# A minibinder interface on a phage deoxynucleotide monophosphate kinase

The binder covered a largely helical surface of deoxynucleotide monophosphate kinase from an unclassified Caudoviricetes phage, where the two ends of the target chain lie beside a short stretch of strand. The target sequence may represent one domain of the enzyme. All structures and binding effects were computational predictions, and none was measured.

Target sequence: MRDRLIIGFAGYVGSGKTTLSNYFVQNHGFVRLSFAAKIKEIMVVLGVPEEVLADPIRKEQPHPALCGVSPRAFMEALGKMARDLTNGQLWLQQFVLAAQPKPLVICDDVRHQNEADLILENGGHVFRLRVPGTQPRVPTDFKVDELVGVEDLTNDIGTTLLKHLYQFTYAKAFEQIARDTSYPDWKADQ

Starting 88-residue minibinder: MSLRERLEALARRIARRLREVLRENGVEPSRVAVKVFKVEQGYVAFVLVIYKSGGEEVEVFLSGMNSSPEELIEDIARELREYFEELR

Predicted structure:
């Protein structure tokens, strides 16, 4: 039996990733994990309050705890420095450690190819959400289009389409799970 | 009994219950596949039912989460019954 499932979402800011991942967390017992979680914890230790990191305006502004650097700029630099220093491994290792005890994991901040590869190599699935007519707006959005080995999902209408996206996501994830636990067409008693 | 064995037993119970619902609706399934996970909130089941209707194979995906195995079984069974009611 397969004993874990990892689902990743990639997409531009505003593509619906958080809404879709919230549905899985709330209704199906998934735990949300993030490649960026430890970066944000470090920012808090440095004196940048969590509410600043969550505010799309304030995180772009200079912050006194960072000597006038914005939280966004600092997090991007910290993330890159740690990736470069550790040959891409640090944030992946932190994700694996957090995911290891969890049977159902969802990650809605997939941005780098090695993050997508990690999920895929562990038998997970990565979906790229697209809203037609949208363009990249932040530096990490540009990396979304470069991801390979991921499956595209179009998010072009409201609640009804989102339900279909949930069902499609299940179908893909279940295909992999069902191969390990199929019952024969004959009677499944005893 | 190991957790894996208990989850497999629960999967078999769900499959058995779903075959009862299928018989109630005059359907003979080609496949009933069930996978159960233990999570912090209880148990989660993912289900695929395949049956033939009018010469075509029809796939039905069901899922549920419950802290009680017995209630999970009935939640999934109810979902399948509701599916057939919507077809009418």
């Amino acid at each position: 039996m397969r004993d874990r499932l990892i689902i990743g979402f990639a997409g531009y800011v505003g593509s619906g990733k958080t809404t879709l991942s919230n549905y899985f967390v709330q209704n199906h017992g998934f735990v949300r994990l993030s490649f960026a979680a430890k970066i944000k914890e470090i920012m808090v230790v440095l004196g940048v309050p969590e509410e600043v990191l969550a505010d799309p305006i304030r995180k772009e502004q200079p912050h006194p705890a960072l000597c006038g650097v914005s939280p966004r700029a600092f997090m991007e630099a910290l993330g890159k420095m740690a990736r470069d220093l550790t040959n891409g491994q640090l944030w992946l290792q932190q994700f694996v450690l957090a995911a290891q005890p969890k049977p159902l994991v969802i990650c809605d901040d997939v941005r780098h190819q090695n993050e997508a590869d990690l999920i895929l190599e562990n038998g997970g699935h990565v979906f790229r959400l697209r809203v037609p007519g949208t363009q990249p707006r932040v530096p990490t959005d540009f990396k979304v289009d470069e991801l390979v080995g991921v499956e595209d999902l179009t998010n072009d209408i409201g609640t009804t389409l989102l339900k279909h996206l949930y069902q499609f996501t299940y179908a893909k994830a279940f295909e992999q799970i069902a191969r390990d636990t199929s019952y024969p067409d004959w009677k499944a008693d005893q | 009994m190991s957790l894996r064995e208990r989850l497999e037993a629960l999967a078999r119970r769900i499959a058995r219950r779903l075959r009862e619902v299928l018989r109630e609706n005059g359907v003979e399934p080609s496949r009933v596949a069930v996978k159960v996970f233990k999570v912090e909130q209880g148990y989660v089941a993912f289900v695929l039912v395949i049956y033939k209707s009018g010469g075509e194979e029809v796939e039905v995906f069901l899922s549920g989460m419950n802290s009680s195995p017995e209630e999970l079984i009935e939640d999934i069974a109810r979902e399948l019954r509701e599916y057939f009611e919507e077809l009418r």

The starting binder presented three strands to the target. Its Phe37, Val39 and Val44 lay against target Leu104, its Phe46 met target Phe30, Tyr170 and Phe174, and its first helix reached target Met1 and Tyr183. Each mutant carried one substitution in the binder and was compared with the current lead, initially the starting design.

## Strand 1 and the segments before it

With Arg31 changed to Phe in strand 1, the complex was predicted to be about as stable as before. A hydrogen bond to target Ser182 gave way to packing against Ala178, Arg179 and Ser182, while binder Glu59 came near the like-charged target Glu175. These changes may have offset one another, and the substitution was not kept.

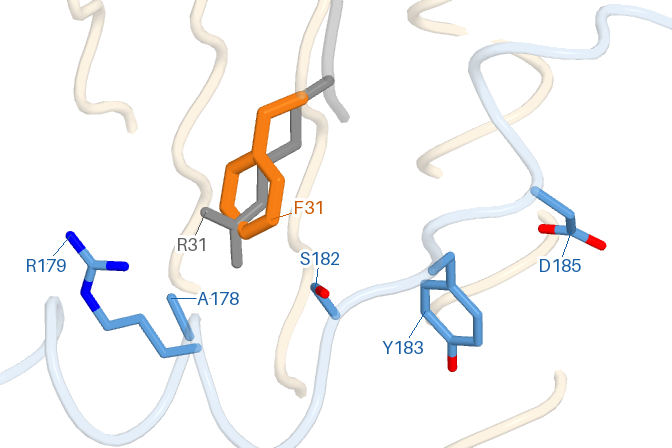
Arg31 to Phe near target Ala178, Arg179 and Ser182, with the old side chain gray, the new one orange and target residues blue. Here and below, any dashes link polar atoms that lie close in one sampled model; the text counts only contacts that most of the models share.

Glu28 to Arg was tested next, and modelled binding held steady. Neither residue made lasting contact with the target from this loop, which probably explained why reversing the charge mattered little. Binder Glu59 again approached target Glu175.

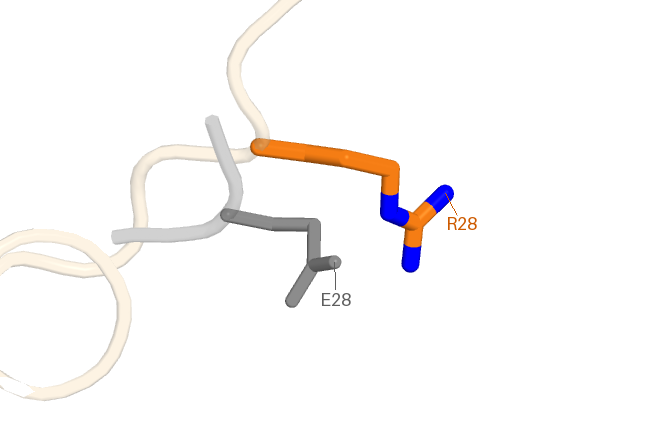
Glu28 to Arg, with no target residue close enough to be drawn.

For Phe37 to Ala in strand 1, the prediction was much weaker binding. The ring had rested against target Arg4 and Leu104, and the mutant could not be placed on the target with confidence. A methyl group presumably left too much of that space empty.

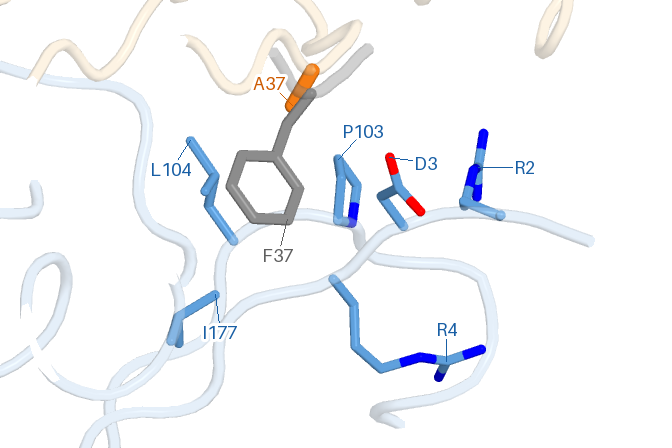
Phe37 to Ala near target Arg4, Pro103 and Leu104.

When Glu8 to Asp was introduced into helix 1, predicted binding was essentially unchanged. Glutamate had only grazed target Met1 and Tyr183, whereas aspartate packed against Tyr183 and hydrogen-bonded to it. Binder Arg19 also met target Asp185, but these additions did not displace the lead.

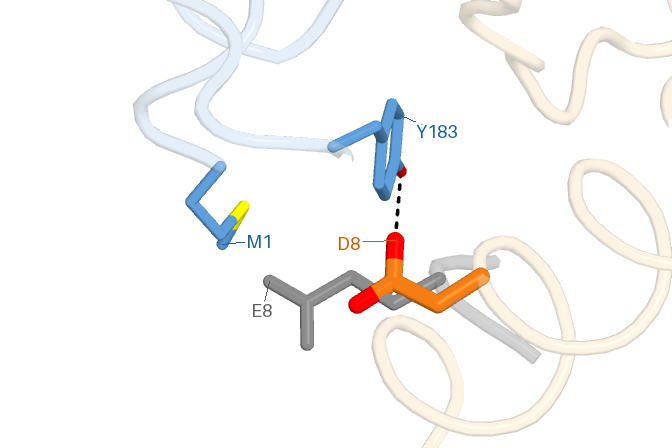
Glu8 to Asp near target Met1 and Tyr183.

A binder acquiring Phe37 to Val was expected to form a far less stable complex. As with alanine, no reliable arrangement replaced the one in which phenylalanine contacted target Arg4 and Leu104. Hydrophobicity alone seemed insufficient without the ring's reach and flat surface.

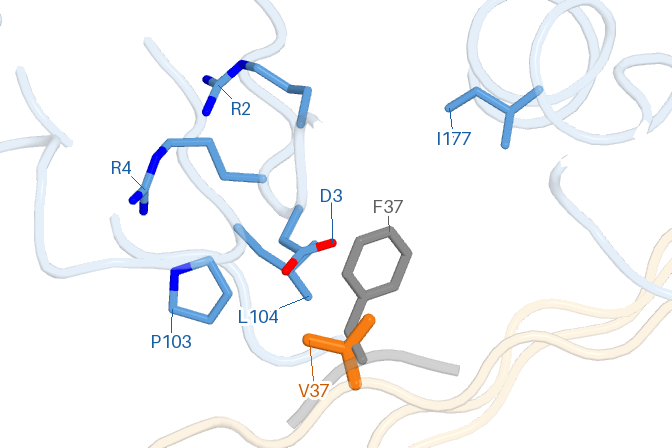
Phe37 to Val near target Arg4, Pro103 and Leu104.

## The sheet facing the target's C-terminal region

Phe46 to Arg was tested in strand 2, and computed binding dropped sharply. Phenylalanine had nestled among target Phe30, Tyr170 and Phe174, while the mutant's position on the target was uncertain. Burying a charge among these rings would probably be costly, since it would lose water without gaining an acidic partner.

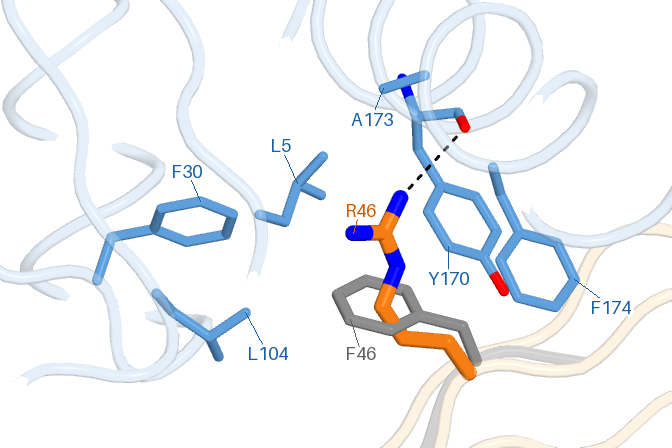
Phe46 to Arg near target Phe30, Tyr170 and Phe174.

The prediction for Leu48 to Lys, also in strand 2, was little change in binding. Leucine had brushed target Phe174, and lysine packed against Ala178 instead. Its long hydrocarbon segment may have supplied a comparable contact while leaving the charge exposed.

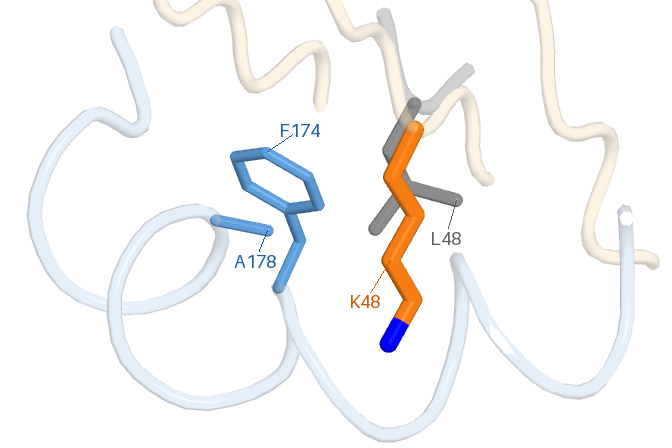
Leu48 to Lys near target Phe174 and Ala178.

When Arg31 to Gln entered the current lead, modelled binding stayed about level. The hydrogen bond to target Ser182 disappeared, and no steady contact replaced it. Together with the phenylalanine mutant, this suggested that the bond contributed little.

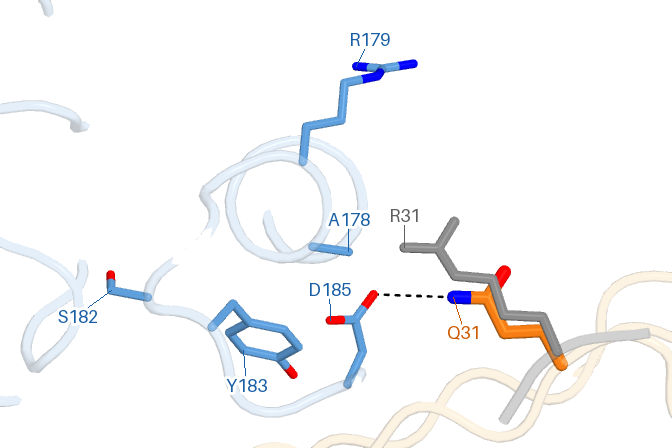
Arg31 to Gln near target Ala178, Arg179 and Ser182.

With Phe61 changed to Trp in strand 3, the complex was predicted to be more stable. Phenylalanine had contacted only target Ala171, whereas tryptophan also reached Tyr170 and Phe174. The larger indole ring probably covered more of this nonpolar helical face. This mutant became the current lead.

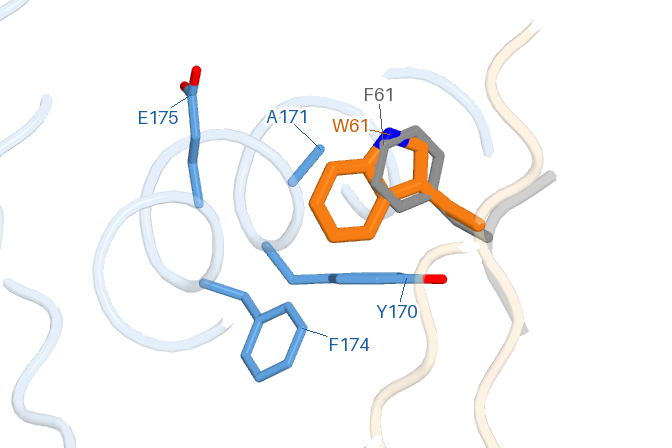
Phe61 to Trp near target Tyr170, Ala171 and Phe174.

## Helix 1 and the three strands

Arg12 to Phe was tested in helix 1 of the Trp61 lead, and computed binding barely moved. Packing against target Tyr183 was exchanged for a glancing contact with Lys187, and binder Arg31 hydrogen-bonded to target Ser182. The contact with Tyr183 thus appeared dispensable.

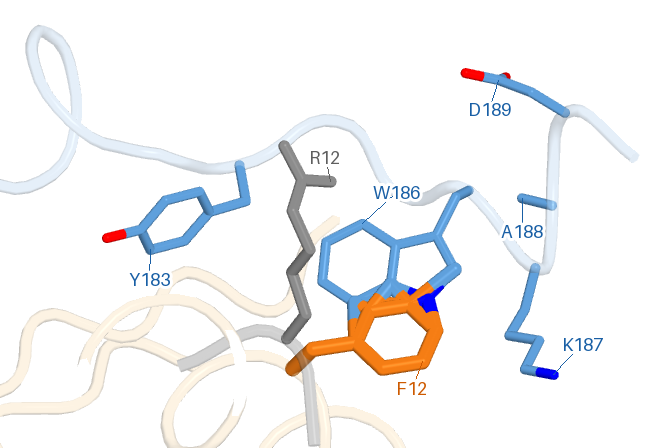
Arg12 to Phe near target Tyr183 and Lys187.

For Phe37 to Arg, the expected result was far poorer binding. In the current lead, the ring lay against target Asp3, Arg4 and Leu104, but the mutant yielded no dependable complex, despite the nearby acidic Asp3. Alanine, valine and arginine all lacked a large nonpolar ring, the likeliest common explanation.

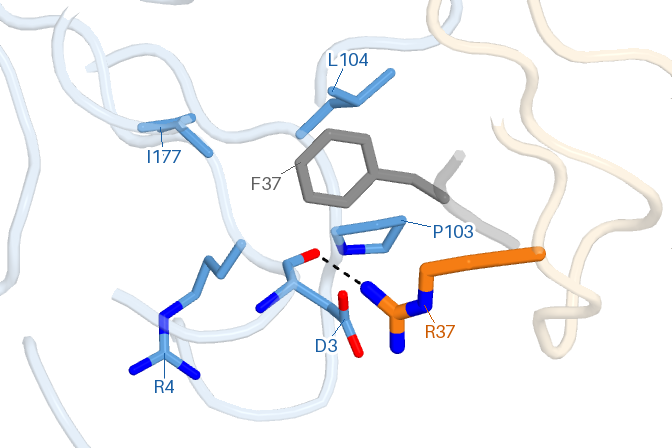
Phe37 to Arg near target Asp3, Arg4 and Leu104.

When Val47 to Met was introduced into strand 2, predicted binding remained similar. Both residues only skimmed target Phe174, so the extra length apparently found little to engage. Elsewhere, binder Arg31 gained hydrogen bonds to target Ser182 and the Ala178 backbone, while binder Ser63 lost its packing against target His28.

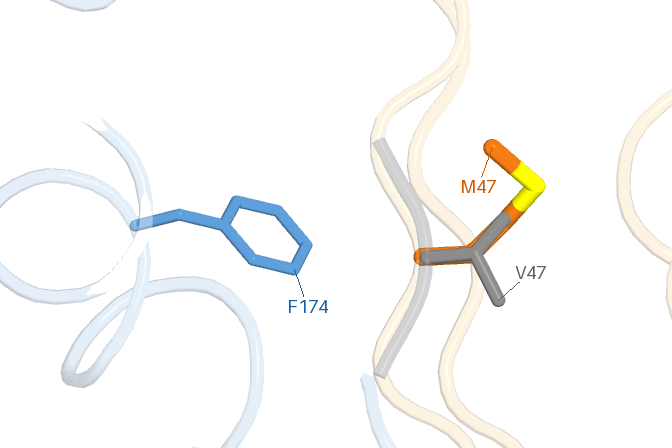
Val47 to Met near target Phe174.

A binder carrying Leu62 to Phe in strand 3 was expected to form a less stable complex. Either side chain made only marginal contact with target Tyr170. However, binder Phe46 and Ser63 lost their packing against target His28, and binder Met65 lost its contact with target Asn27, although Ser63 gained a hydrogen bond to target Tyr166. The bulkier ring may have shifted the sheet, and the mutant was set aside.

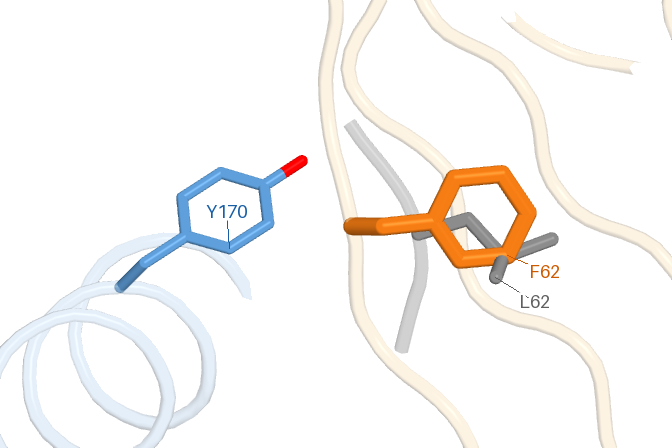
Leu62 to Phe near target Tyr170.

Val34 to Ile was tested in strand 1, with no appreciable change in modelled binding. Valine had lightly touched target Thr181 and Tyr183, and isoleucine retained only the former contact. Binder Leu22 and Pro29 newly met target Trp186, and binder Arg19 met target Asp189, without evident benefit.

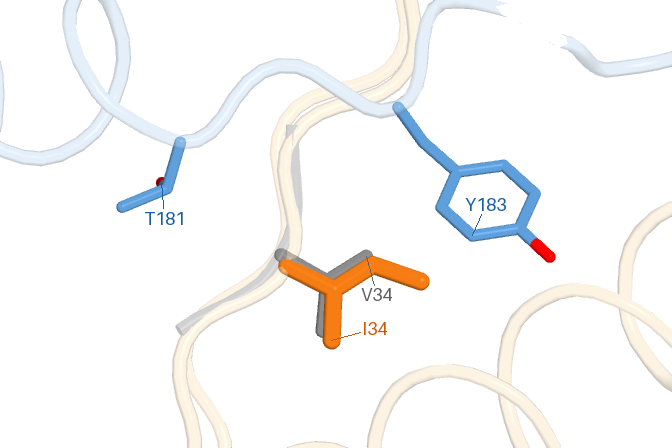
Val34 to Ile near target Thr181 and Tyr183.

## Around target His28 and the interface rim

The prediction for Val44 to Thr in strand 2 was much stronger binding. Threonine preserved valine's packing against target His28 and Leu104 and added a hydrogen bond to the His28 backbone. Because the two side chains are nearly the same shape, the hydroxyl probably satisfied a backbone polar group without disturbing the fit.

Further contacts appeared between binder Val39 and target Gly29, and between binder Trp61 and target Glu175, while binder Arg31 hydrogen-bonded to the target Ala178 backbone. This mutant, carrying Thr44 and Trp61, became the current lead.

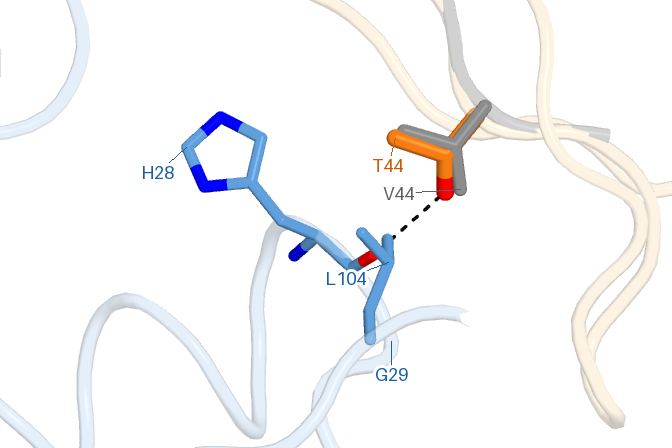
Val44 to Thr near target His28, Gly29 and Leu104.

When Val39 to Thr was introduced into the nearby loop, predicted binding declined. Threonine kept the contact with target Leu104 but lost that with Gly29 and formed no hydrogen bond to the target. The exchange that had helped at position 44 probably left an unpartnered hydroxyl in a nonpolar contact here, and valine was retained.

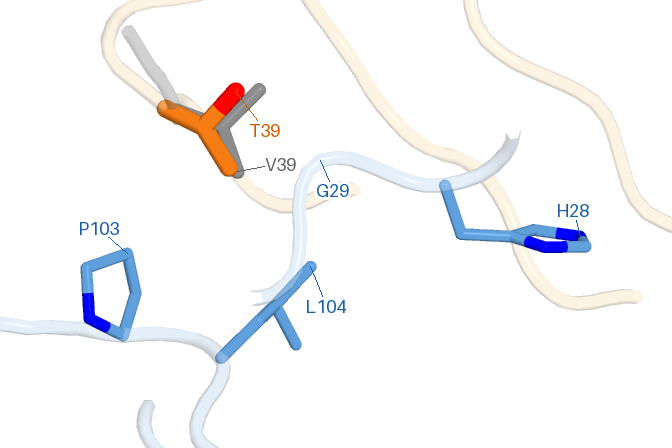
Val39 to Thr near target Gly29 and Leu104.

With Glu59 changed to Asp in strand 3, the complex was predicted to be roughly as stable as the current lead's. Glutamate had no persistent target contact, whereas aspartate formed a salt bridge with target Arg179. Competition from water may have limited the value of this ion pair.

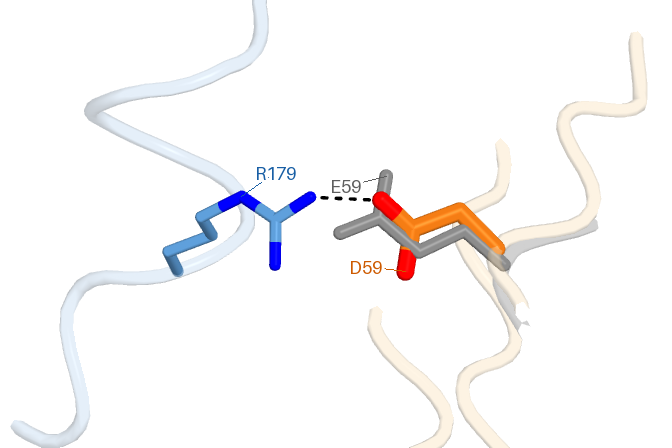
Glu59 to Asp near target Arg179.

Arg19 to Glu was tested in helix 1, and computed binding held steady. A faint contact with target Trp186 vanished. Binder Arg31 and Ala33 packed against target Ser182, and binder Val32 formed a backbone hydrogen bond with target Tyr183, but the mutant did not replace the lead.

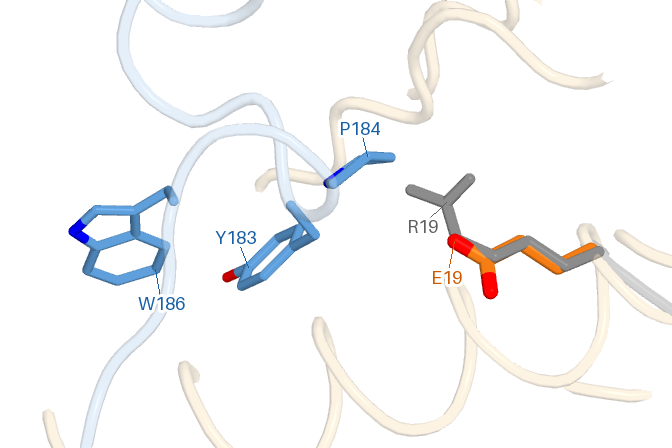
Arg19 to Glu near target Tyr183, Pro184 and Trp186.

## The resulting interface

The best design combined Phe61 to Trp with Val44 to Thr. It was predicted to bind far better than the starting design, with a confidently modelled interface.

Final sequence: MSLRERLEALARRIARRLREVLRENGVEPSRVAVKVFKVEQGYTAFVLVIYKSGGEEVEVWLSGMNSSPEELIEDIARELREYFEELR

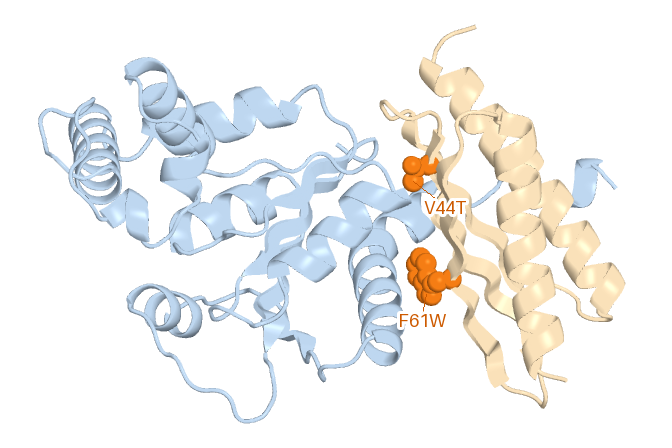
The final complex, with the target pale blue, the binder pale orange and the changed side chains, Thr44 and Trp61, as orange spheres.

The predictions favored large aromatic side chains at the center of the binder's sheet. Phe37 covered target Asp3, Arg4, Pro103, Leu104 and Phe174, while Phe46 met target His28, Phe30, Tyr170 and Phe174. Tryptophan was preferred to phenylalanine at position 61, where it extended along the target helix from Tyr170 to Ala178. Beside this core, position 44 favored a small branched residue able to hydrogen-bond to the target His28 backbone, whereas position 39 favored nonpolar valine against target Gly29 and Leu104.

The changes to avoid, according to the predictions, were smaller side chains at binder position 37, arginine at 37 or 46, an unpartnered hydroxyl at 39, and phenylalanine at 62, which accompanied a loss of packing around target Asn27 and His28. Substitutions in helix 1 and along the rim near target Arg179 to Asp189 were tolerated but brought no clear predicted gain, even when they added a hydrogen bond or salt bridge.